# Binding a strand edge and a helix face on polynucleotide kinase

This site on polynucleotide kinase poses a mixed chemical problem. An exposed strand offers backbone groups that need hydrogen-bond partners, while the helix beside it presents greasy side chains among polar and charged ones. A binder has to cover both surfaces and compensate each polar group for the water it displaces.

Target sequence: MKNILVENLNLKLKEGHAVCFDFDGVIHKYSKGWQDGSIYDEYNKEIINLMCFLQKAGIPIFICSTREPMQIISWWNKQGFWCEAVSISNDKTFWNDLNCIGVTNRKLPAQLYIDDRAYNYSEQTMKEIILDLSVKE

Starting binder, a 91-residue minibinder: SNKKRFMMANESKKGIELEALFIFDLDKGTATLYYSLNGDLVKEKLFTDKDDVKEVRSLINEAAKAQRAGDDDKMNEVADKITDFVLERVQ

Modelled complex:
């Protein structure tokens, strides 16, 4: 594809409603899986830029991970990205900030979850899902 | 809101890859550009010069017209002009 223009940026996403990114395997390449719990790999520039574009289009962005939020925040703020990351307060039930990236270990509401280990449920039957998960012969 | 947003991706004939979000503030007559060149991290540029804002908005409208018409040659030509416009002003 050589080029594309999206007029009036009419995404299928709603402004003011958050999108949630997983960390390991999405933002952090995590190519070797678990090692010693460190953030040992490169970040994915395509994902960082997507997070930025969505946030600047009016979509709040947060990270949800099983890692301690401060580990991710410390790492993020050292990279020189377009904005800082902050911990989402435990008394918040949603994320709507457009000036920072939120970080949490709770699954807060989001209109979309970007995760490398997800199945998009869309009224499939059990049989259809089993076939989707099956190794091709 | 009185803002118009356009997202563009282009691989120019010169081999430059541009990904850009243009946000036109119609009330102020300004444009904010968020752009990535050749896969680099996104950067920001604010355009306040009225002639610059009119020029890039005109190019984007021309690209949109070409894309709706399925005129791939014209779309490629105008997308390259937009890429050149950005390069000249962010370097």
């Amino acid at each position: 594809m050589k080029n594309i223009l999206v007029e009036n940026l009419n995404l299928k996403l709603k402004e003011g409603h958050a999108v949630c990114f997983d960390f390991d395997g999405v933002i952090h390449k995590y190519s070797k899986g678990w090692q010693d719990g460190s953030i040992y790999d490169e970040y994915n520039k395509e994902i960082i830029n997507l997070m930025c574009f969505l946030q600047k289009a009016g979509i709040p962005i947060f990270i949800c991970s099983t890692r301690e939020p401060m580990q991710i925040i410390s790492w993020w703020n050292k990279q020189g990205f377009w904005c800082e990351a902050v911990s989402i307060s435990n008394d918040k039930t949603f994320w709507n900030d457009l000036n920072c990236i939120g970080v949490t270990n709770r699954k807060l509401p989001a209109q979309l979850y970007i995760d490398d280990r997800a199945y998009n449920y869309s009224e499939q039957t059990m049989k259809e899902i089993i076939l989707d998960l099956s190794v091709k012969e | 809101s009185n803002k118009k947003r356009f997202m563009m991706a282009n691989e120019s004939k010169k081999g430059i890859e541009l990904e850009a979000l243009f946000i036109f503030d119609l009330d102020k007559g300004t444009a904010t550009l968020y752009y990535s060149l050749n896969g680099d991290l996104v950067k920001e540029k604010l355009f306040t010069d009225k002639d610059d804002v009119k020029e890039v908005r005109s190019l984007i409208n021309e690209a949109a017209k070409a894309q709706r018409a399925g005129d791939d040659d014209k779309m490629n030509e105008v997308a390259d002009k937009i890429t050149d416009f950005v390069l000249e002003r962010v370097q």

All structures and binding effects here come from computational predictions of the complex, and none has been measured.

In the starting model, the binder's first strand pairs with the target backbone from K2 to N8, and the binder's helices flank target N3, L5 and E7. Its second and third strands cover target F53 and K56, and a loop reaches around target N49. Each variant is compared with the parent, meaning the best design so far, and substitution positions always refer to the binder.

## The paired strand and its supporting fold

M to W at position 7 is predicted to stabilize the complex. This first-strand residue keeps its backbone hydrogen bond to target V6 and its contact with target F53, while its side chain trades target L9 for V6. Binder M75 also gains contact with target I4. The broad, rigid indole probably fills the space between the target's strand and helix better than flexible methionine. This variant becomes the parent.

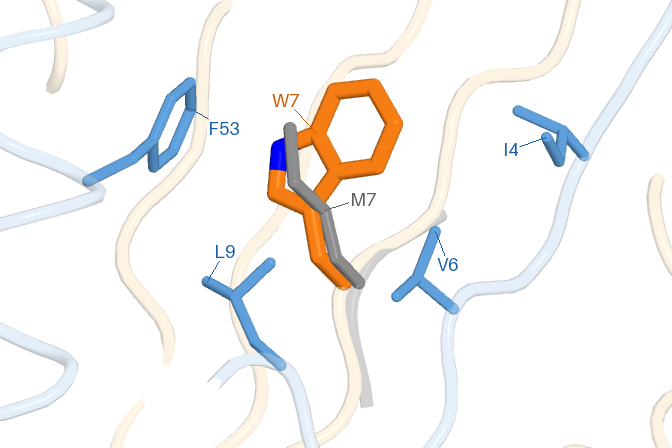
M to W at position 7, with the old side chain in gray, the new one in orange, and target I4, V6, L9 and F53 in blue. Each close-up shows one of several predicted models, with close polar atoms joined by dashes; the text follows the consensus of the predictions, so the two can differ.

Combining W to M at position 7 with D to S at position 80 is predicted to destabilize the complex. Methionine still reaches target F53 but loses the side-chain contact with V6. Position 80 has no lasting target contact in either form, so losing the indole is the likelier cause, although this pair cannot establish that. The parent keeps W7.

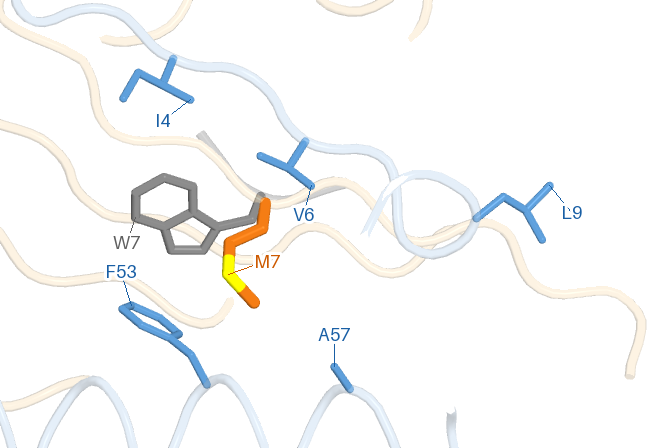
W to M at position 7, beside target I4, V6, L9, F53 and A57.

A variant with R to K at position 5 and M to F at position 75 is predicted to stabilize the complex. Lysine preserves the backbone pairing with target N8 and the salt bridge to E15, and it hydrogen-bonds to the backbone of target A57, which arginine simply lay against. On the second helix, phenylalanine adds target L5 to methionine's contacts with N3 and I4. Binder E11 also shifts its backbone hydrogen bond from target K2 to N3. Either substitution could supply the gain, and both join W7 in the new parent.

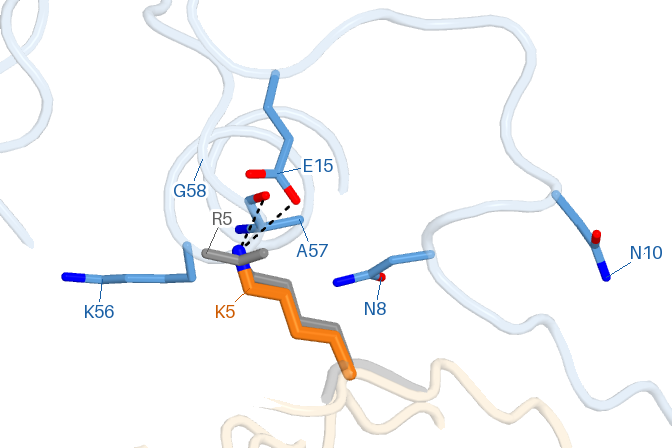
R to K at position 5, with target N8, E15, K56 and A57 among its neighbors.

F to I at position 47 leaves predicted stability about the same. Neither side chain on this fourth strand maintains contact with the target, and a new contact between binder E17 and target M1 brings no evident benefit. The parent stays as it is.

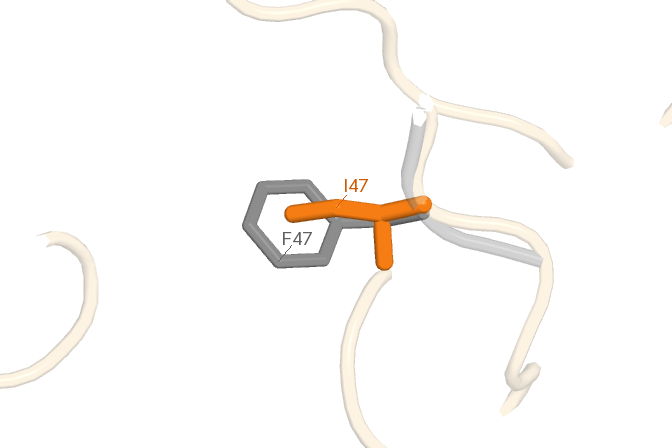
F to I at position 47, with no target residue near enough to be drawn.

Changing A to E at position 9 is predicted to destabilize the complex. The backbone hydrogen bond to target I4 persists, so the contacts do not explain the loss. A larger, charged group may be costly to accommodate beside the paired strands. Alanine stays.

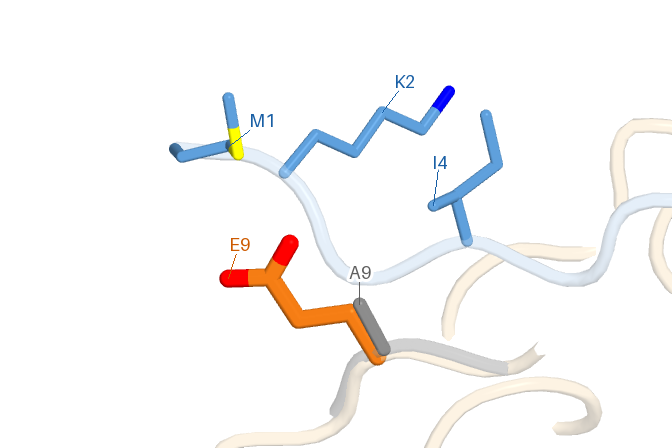
A to E at position 9, near target M1, K2 and I4.

## The helix face and the flanks of the strand

Together, Y to F at position 34 and L to N at position 41 are predicted to destabilize the complex. In the parent, loop residue L41 nestles against target Y43, K45, I48 and F81, whereas asparagine only grazes K45 and N49. On the third strand, position 34 keeps target K56 but loses F53. A small amide is a poor substitute for leucine on a largely hydrophobic patch, though either change may contribute. Neither is kept.

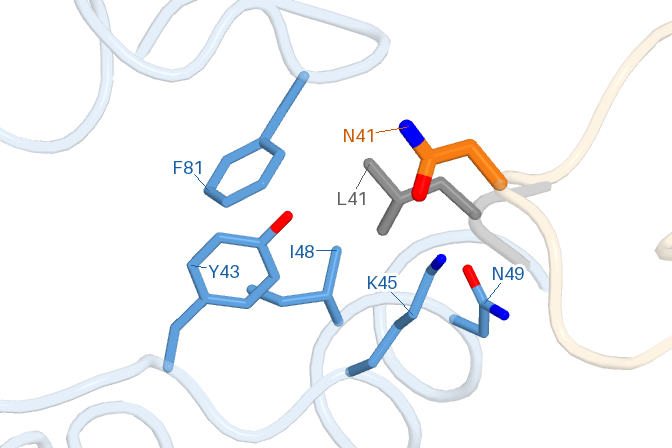
L to N at position 41, facing target Y43, K45, I48, N49 and F81.

F to N at position 6, made with R to L at position 68, is also predicted to destabilize the complex. Binder F6 lies against target L5 and E7, while asparagine makes only glancing contact there. Leucine on the first helix cannot replace the salt bridge from R68 to target E7, and binder N10 loses its hydrogen bond to target N3. Packing and charge pairing are lost together, so their costs cannot be separated. The parent is retained.

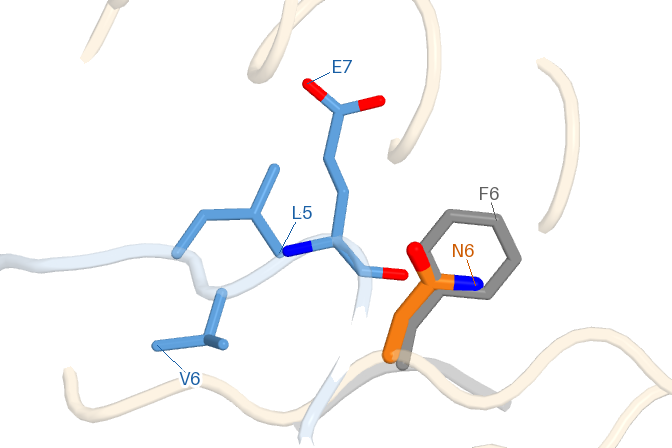
F to N at position 6, alongside target L5, V6 and E7.

The pairing of V to Y at position 42 and N to M at position 76 is predicted to destabilize the complex. Tyrosine keeps valine's backbone hydrogen bond to target N49 and its contacts with N49, C52 and F53, finding no new partner. Methionine gives up the hydrogen bond from binder N76 to target N3, and binder N10 loses its bond to N3 too. Binder E19 and L21 lose contact with target F53 and A57, respectively. Lost polar bonds or crowding by tyrosine could be responsible, and both substitutions are dropped.

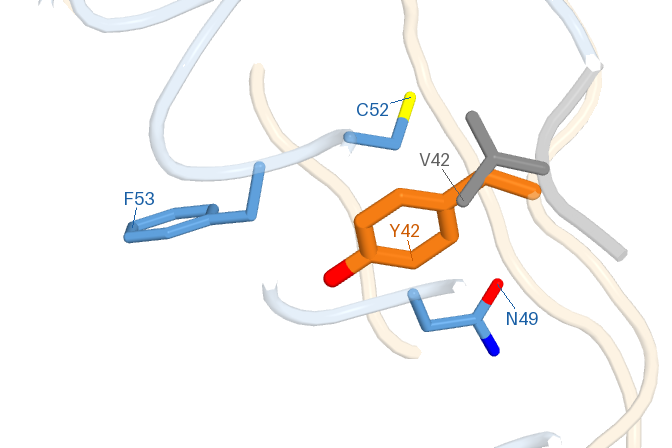
V to Y at position 42, against target N49, C52 and F53.

With F to Y at position 6 and S to D at position 36, the complex is predicted to be strongly destabilized. The contacts do not account for this: tyrosine still meets target L5 and E7, and aspartate on the third strand gains a hydrogen bond to target N49, which serine only brushed. Stripping water from the new carboxylate or hydroxyl may cost more than that bond repays. The variant is set aside.

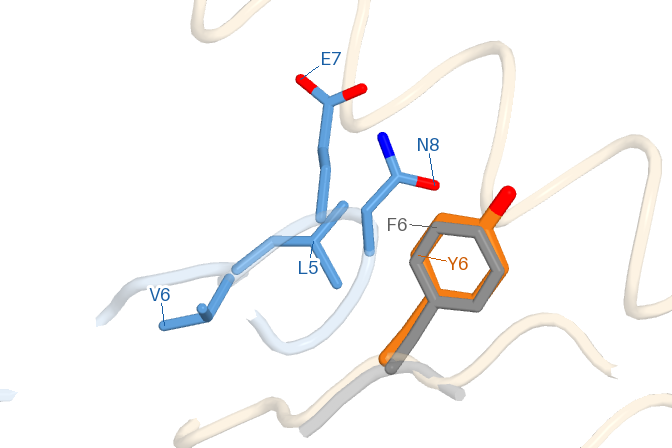
F to Y at position 6, near target L5, V6, E7 and N8.

N to T at position 10 plus L to Q at position 21 is predicted to destabilize the complex greatly. Threonine touches target N3 without asparagine's hydrogen bond. On the second strand, glutamine keeps leucine's contacts with target F53 and K56 and bonds to the F53 backbone, but loses A57. Binder K5 gains a bond to the backbone of target K56 while losing its salt bridge to E15. The new hydrogen bonds apparently fail to offset these losses or the added polarity beside target F53, and the parent stands.

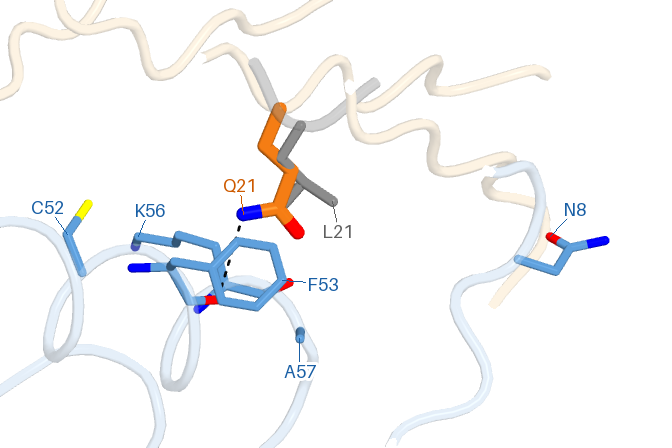
L to Q at position 21, beside target C52, F53, K56 and A57.

Substituting I to Y at position 23 and D to E at position 40 is predicted to destabilize the complex. Position 23 only skims target K56 with either side chain. Position 40 keeps its backbone hydrogen bond to target N49 but loses its salt bridge to K45. Glutamate has the same charge as aspartate, so its extra methylene may misplace the carboxylate, although a cost from tyrosine cannot be excluded. Neither is carried forward.

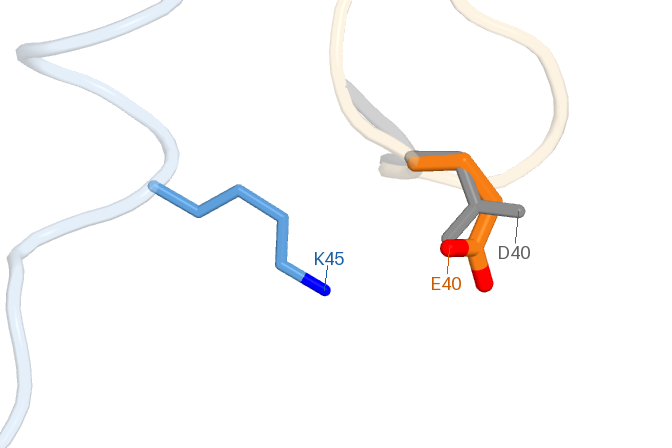
D to E at position 40, next to target K45.

## Side chains around the target strand

On its own, W to M at position 7 is predicted to destabilize the complex. Backbone pairing with target V6 survives, but the side chain now meets target L9 instead of V6 and F53. This isolated reversal supports the idea that tryptophan helps by spanning strand and helix. W7 remains.

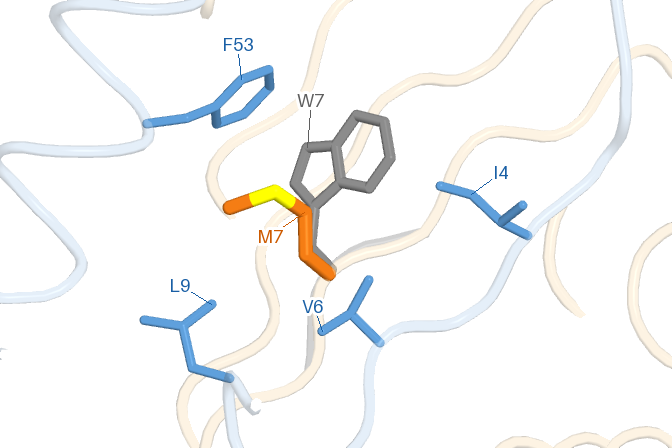
W to M at position 7, among target I4, V6, L9 and F53.

F to V at position 75 is predicted to destabilize the complex as well. Phenylalanine covers target N3, I4 and L5, while valine scarcely reaches N3. Binder F6 also loses contact with target L5, and binder N10 loses its hydrogen bond to target N3. The large ring therefore seems to support neighboring contacts as well as its own, and it is retained.

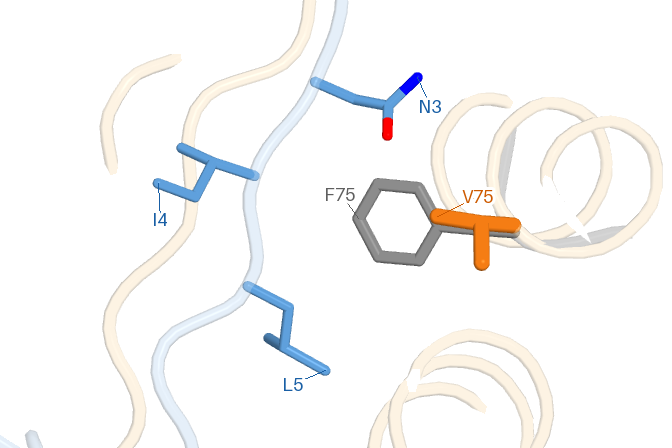
F to V at position 75, opposite target N3, I4 and L5.

When K to R at position 5 accompanies W to M at position 7, the prediction is a large destabilization. Methionine again trades side-chain contacts with target V6 and F53 for L9. Arginine keeps the bonds to target N8 and E15 and adds backbone pairing and packing with L9, but lacks lysine's hydrogen bond to target A57. The loss exceeds that from methionine alone, suggesting that lysine is preferable at least in this background. The parent keeps K5 and W7.

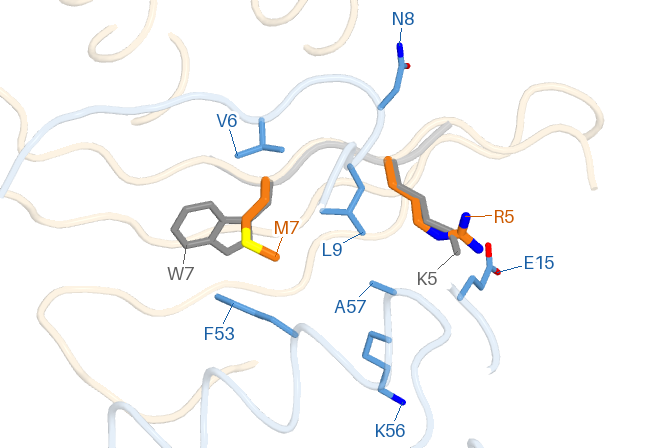
K to R at position 5 and W to M at position 7, with target V6, N8, L9, E15, F53 and A57.

A to V at position 63 with Q to R at position 67 is predicted to leave stability essentially unchanged. Both lie on the first helix. Valine makes fuller contact with target L5 than alanine does, but arginine abandons glutamine's packing against L5 and its hydrogen bond to that residue's backbone, only grazing target N3. Binder F6 and I60 also lose target L5. Gains and losses may cancel, and the variant is not adopted.

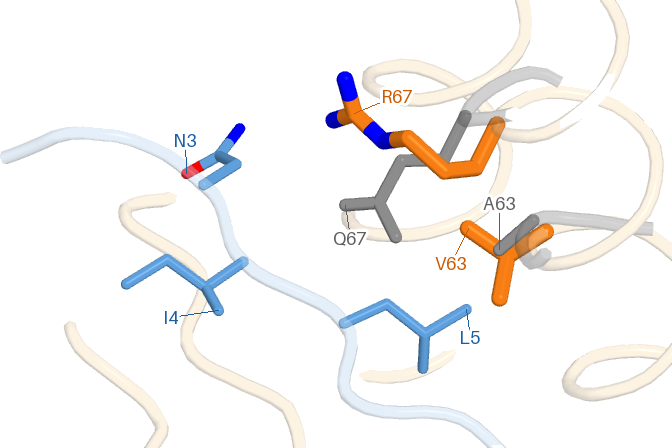
Q to R at position 67 and A to V at position 63, near target N3, I4 and L5.

## The binder's loop and sheet

D to F at position 40 is predicted to destabilize the complex. The backbone hydrogen bond to target N49 remains, but an uncharged ring cannot form aspartate's salt bridge with target K45. The glutamate variant loses the same bridge, which strengthens the inference that it matters. D40 stays.

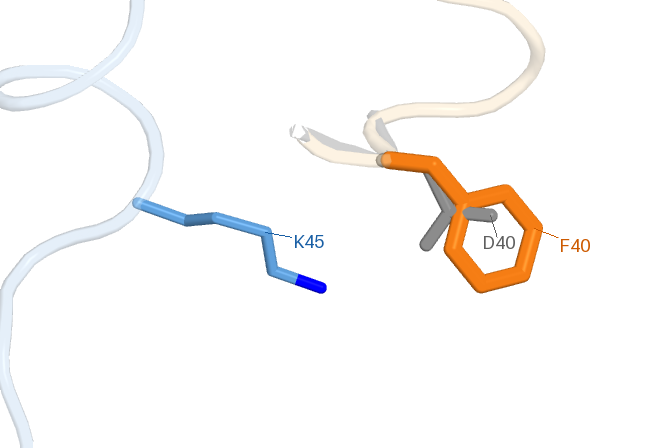
D to F at position 40, beside target K45.

A variant carrying A to D at position 9 and Y to L at position 34 is predicted to destabilize the complex severely. Aspartate keeps the backbone bond to target I4, as glutamate did, and may pay a similar price for its charge. Leucine holds target K56 but loses F53. Binder E19 also loses target F53, and binder L21 loses target K56 and A57. A new salt bridge from binder E44 to target K56 apparently cannot compensate. Both substitutions may contribute, and neither is kept.

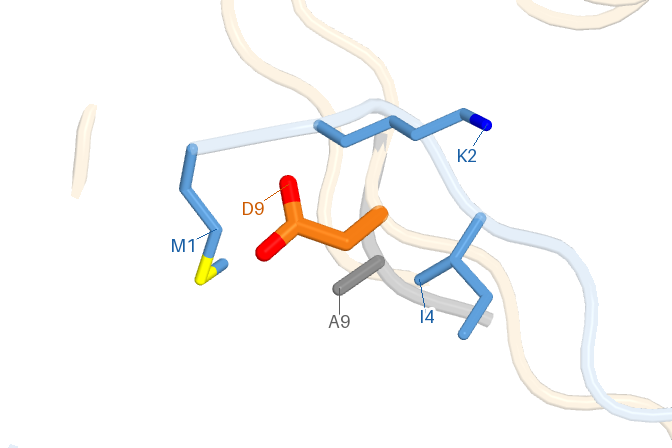
A to D at position 9, close to target M1, K2 and I4.

F to L at position 6 is predicted to destabilize the complex. The ring's firm contact with target L5 and E7 gives way to light touches along target residues 5 to 9. Hydrophobicity alone seems insufficient here, and the flat shape of phenylalanine probably matters. F6 is retained.

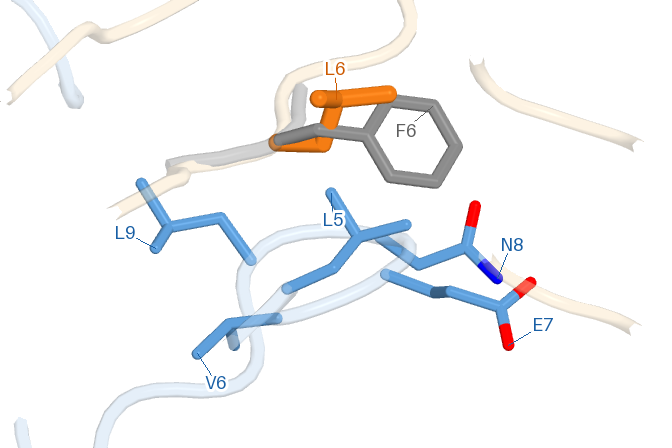
F to L at position 6, along target L5, V6, E7, N8 and L9.

## The whole interface

The best design overall carries R to K at position 5, M to W at position 7 and M to F at position 75. It is predicted to form a far more stable complex than the starting binder, and its interface is modelled with confidence.

Final sequence: SNKKKFWMANESKKGIELEALFIFDLDKGTATLYYSLNGDLVKEKLFTDKDDVKEVRSLINEAAKAQRAGDDDKFNEVADKITDFVLERVQ

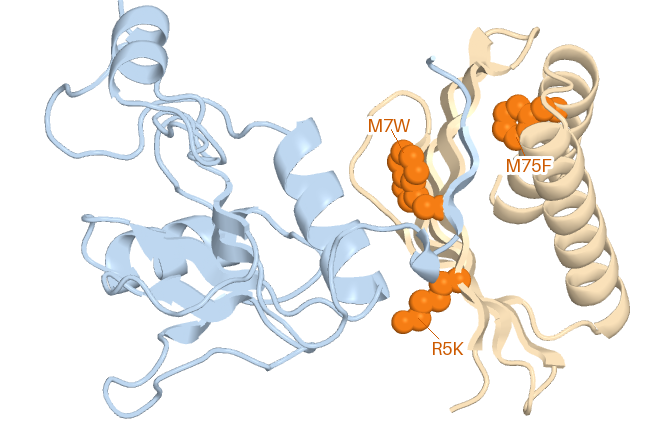
The final complex, with the target in pale blue, the binder in pale orange, and side chains that differ from the start as orange spheres.

Along the target strand, the predictions favor backbone pairing through binder positions 5, 7 and 9, reinforced by aromatic side chains. Tryptophan at position 7, bridging target V6 and F53, has the clearest support. Phenylalanine is preferred to leucine at position 6 and to valine at position 75, and both rings contact target L5. Lysine suits position 5, where it reaches target E15 and A57, and small, neutral alanine suits position 9.

On the target helix, the predictions favor aspartate at position 40, paired with target K45. The favored design also keeps L21, Y34 and V42 around target F53, L41 on the nearby hydrophobic patch, N10 and N76 bonded to target N3, and R68 paired with target E7. Evidence for these binder residues comes only from paired substitutions and is less certain.

The predictions argue against acids at position 9, smaller side chains in place of the rings at positions 6, 7 and 75, and, more tentatively, polar replacements for the leucines facing the target helix. They also warn against trusting a new hydrogen bond or salt bridge on its own, since several variants gain one and are still predicted to destabilize the complex.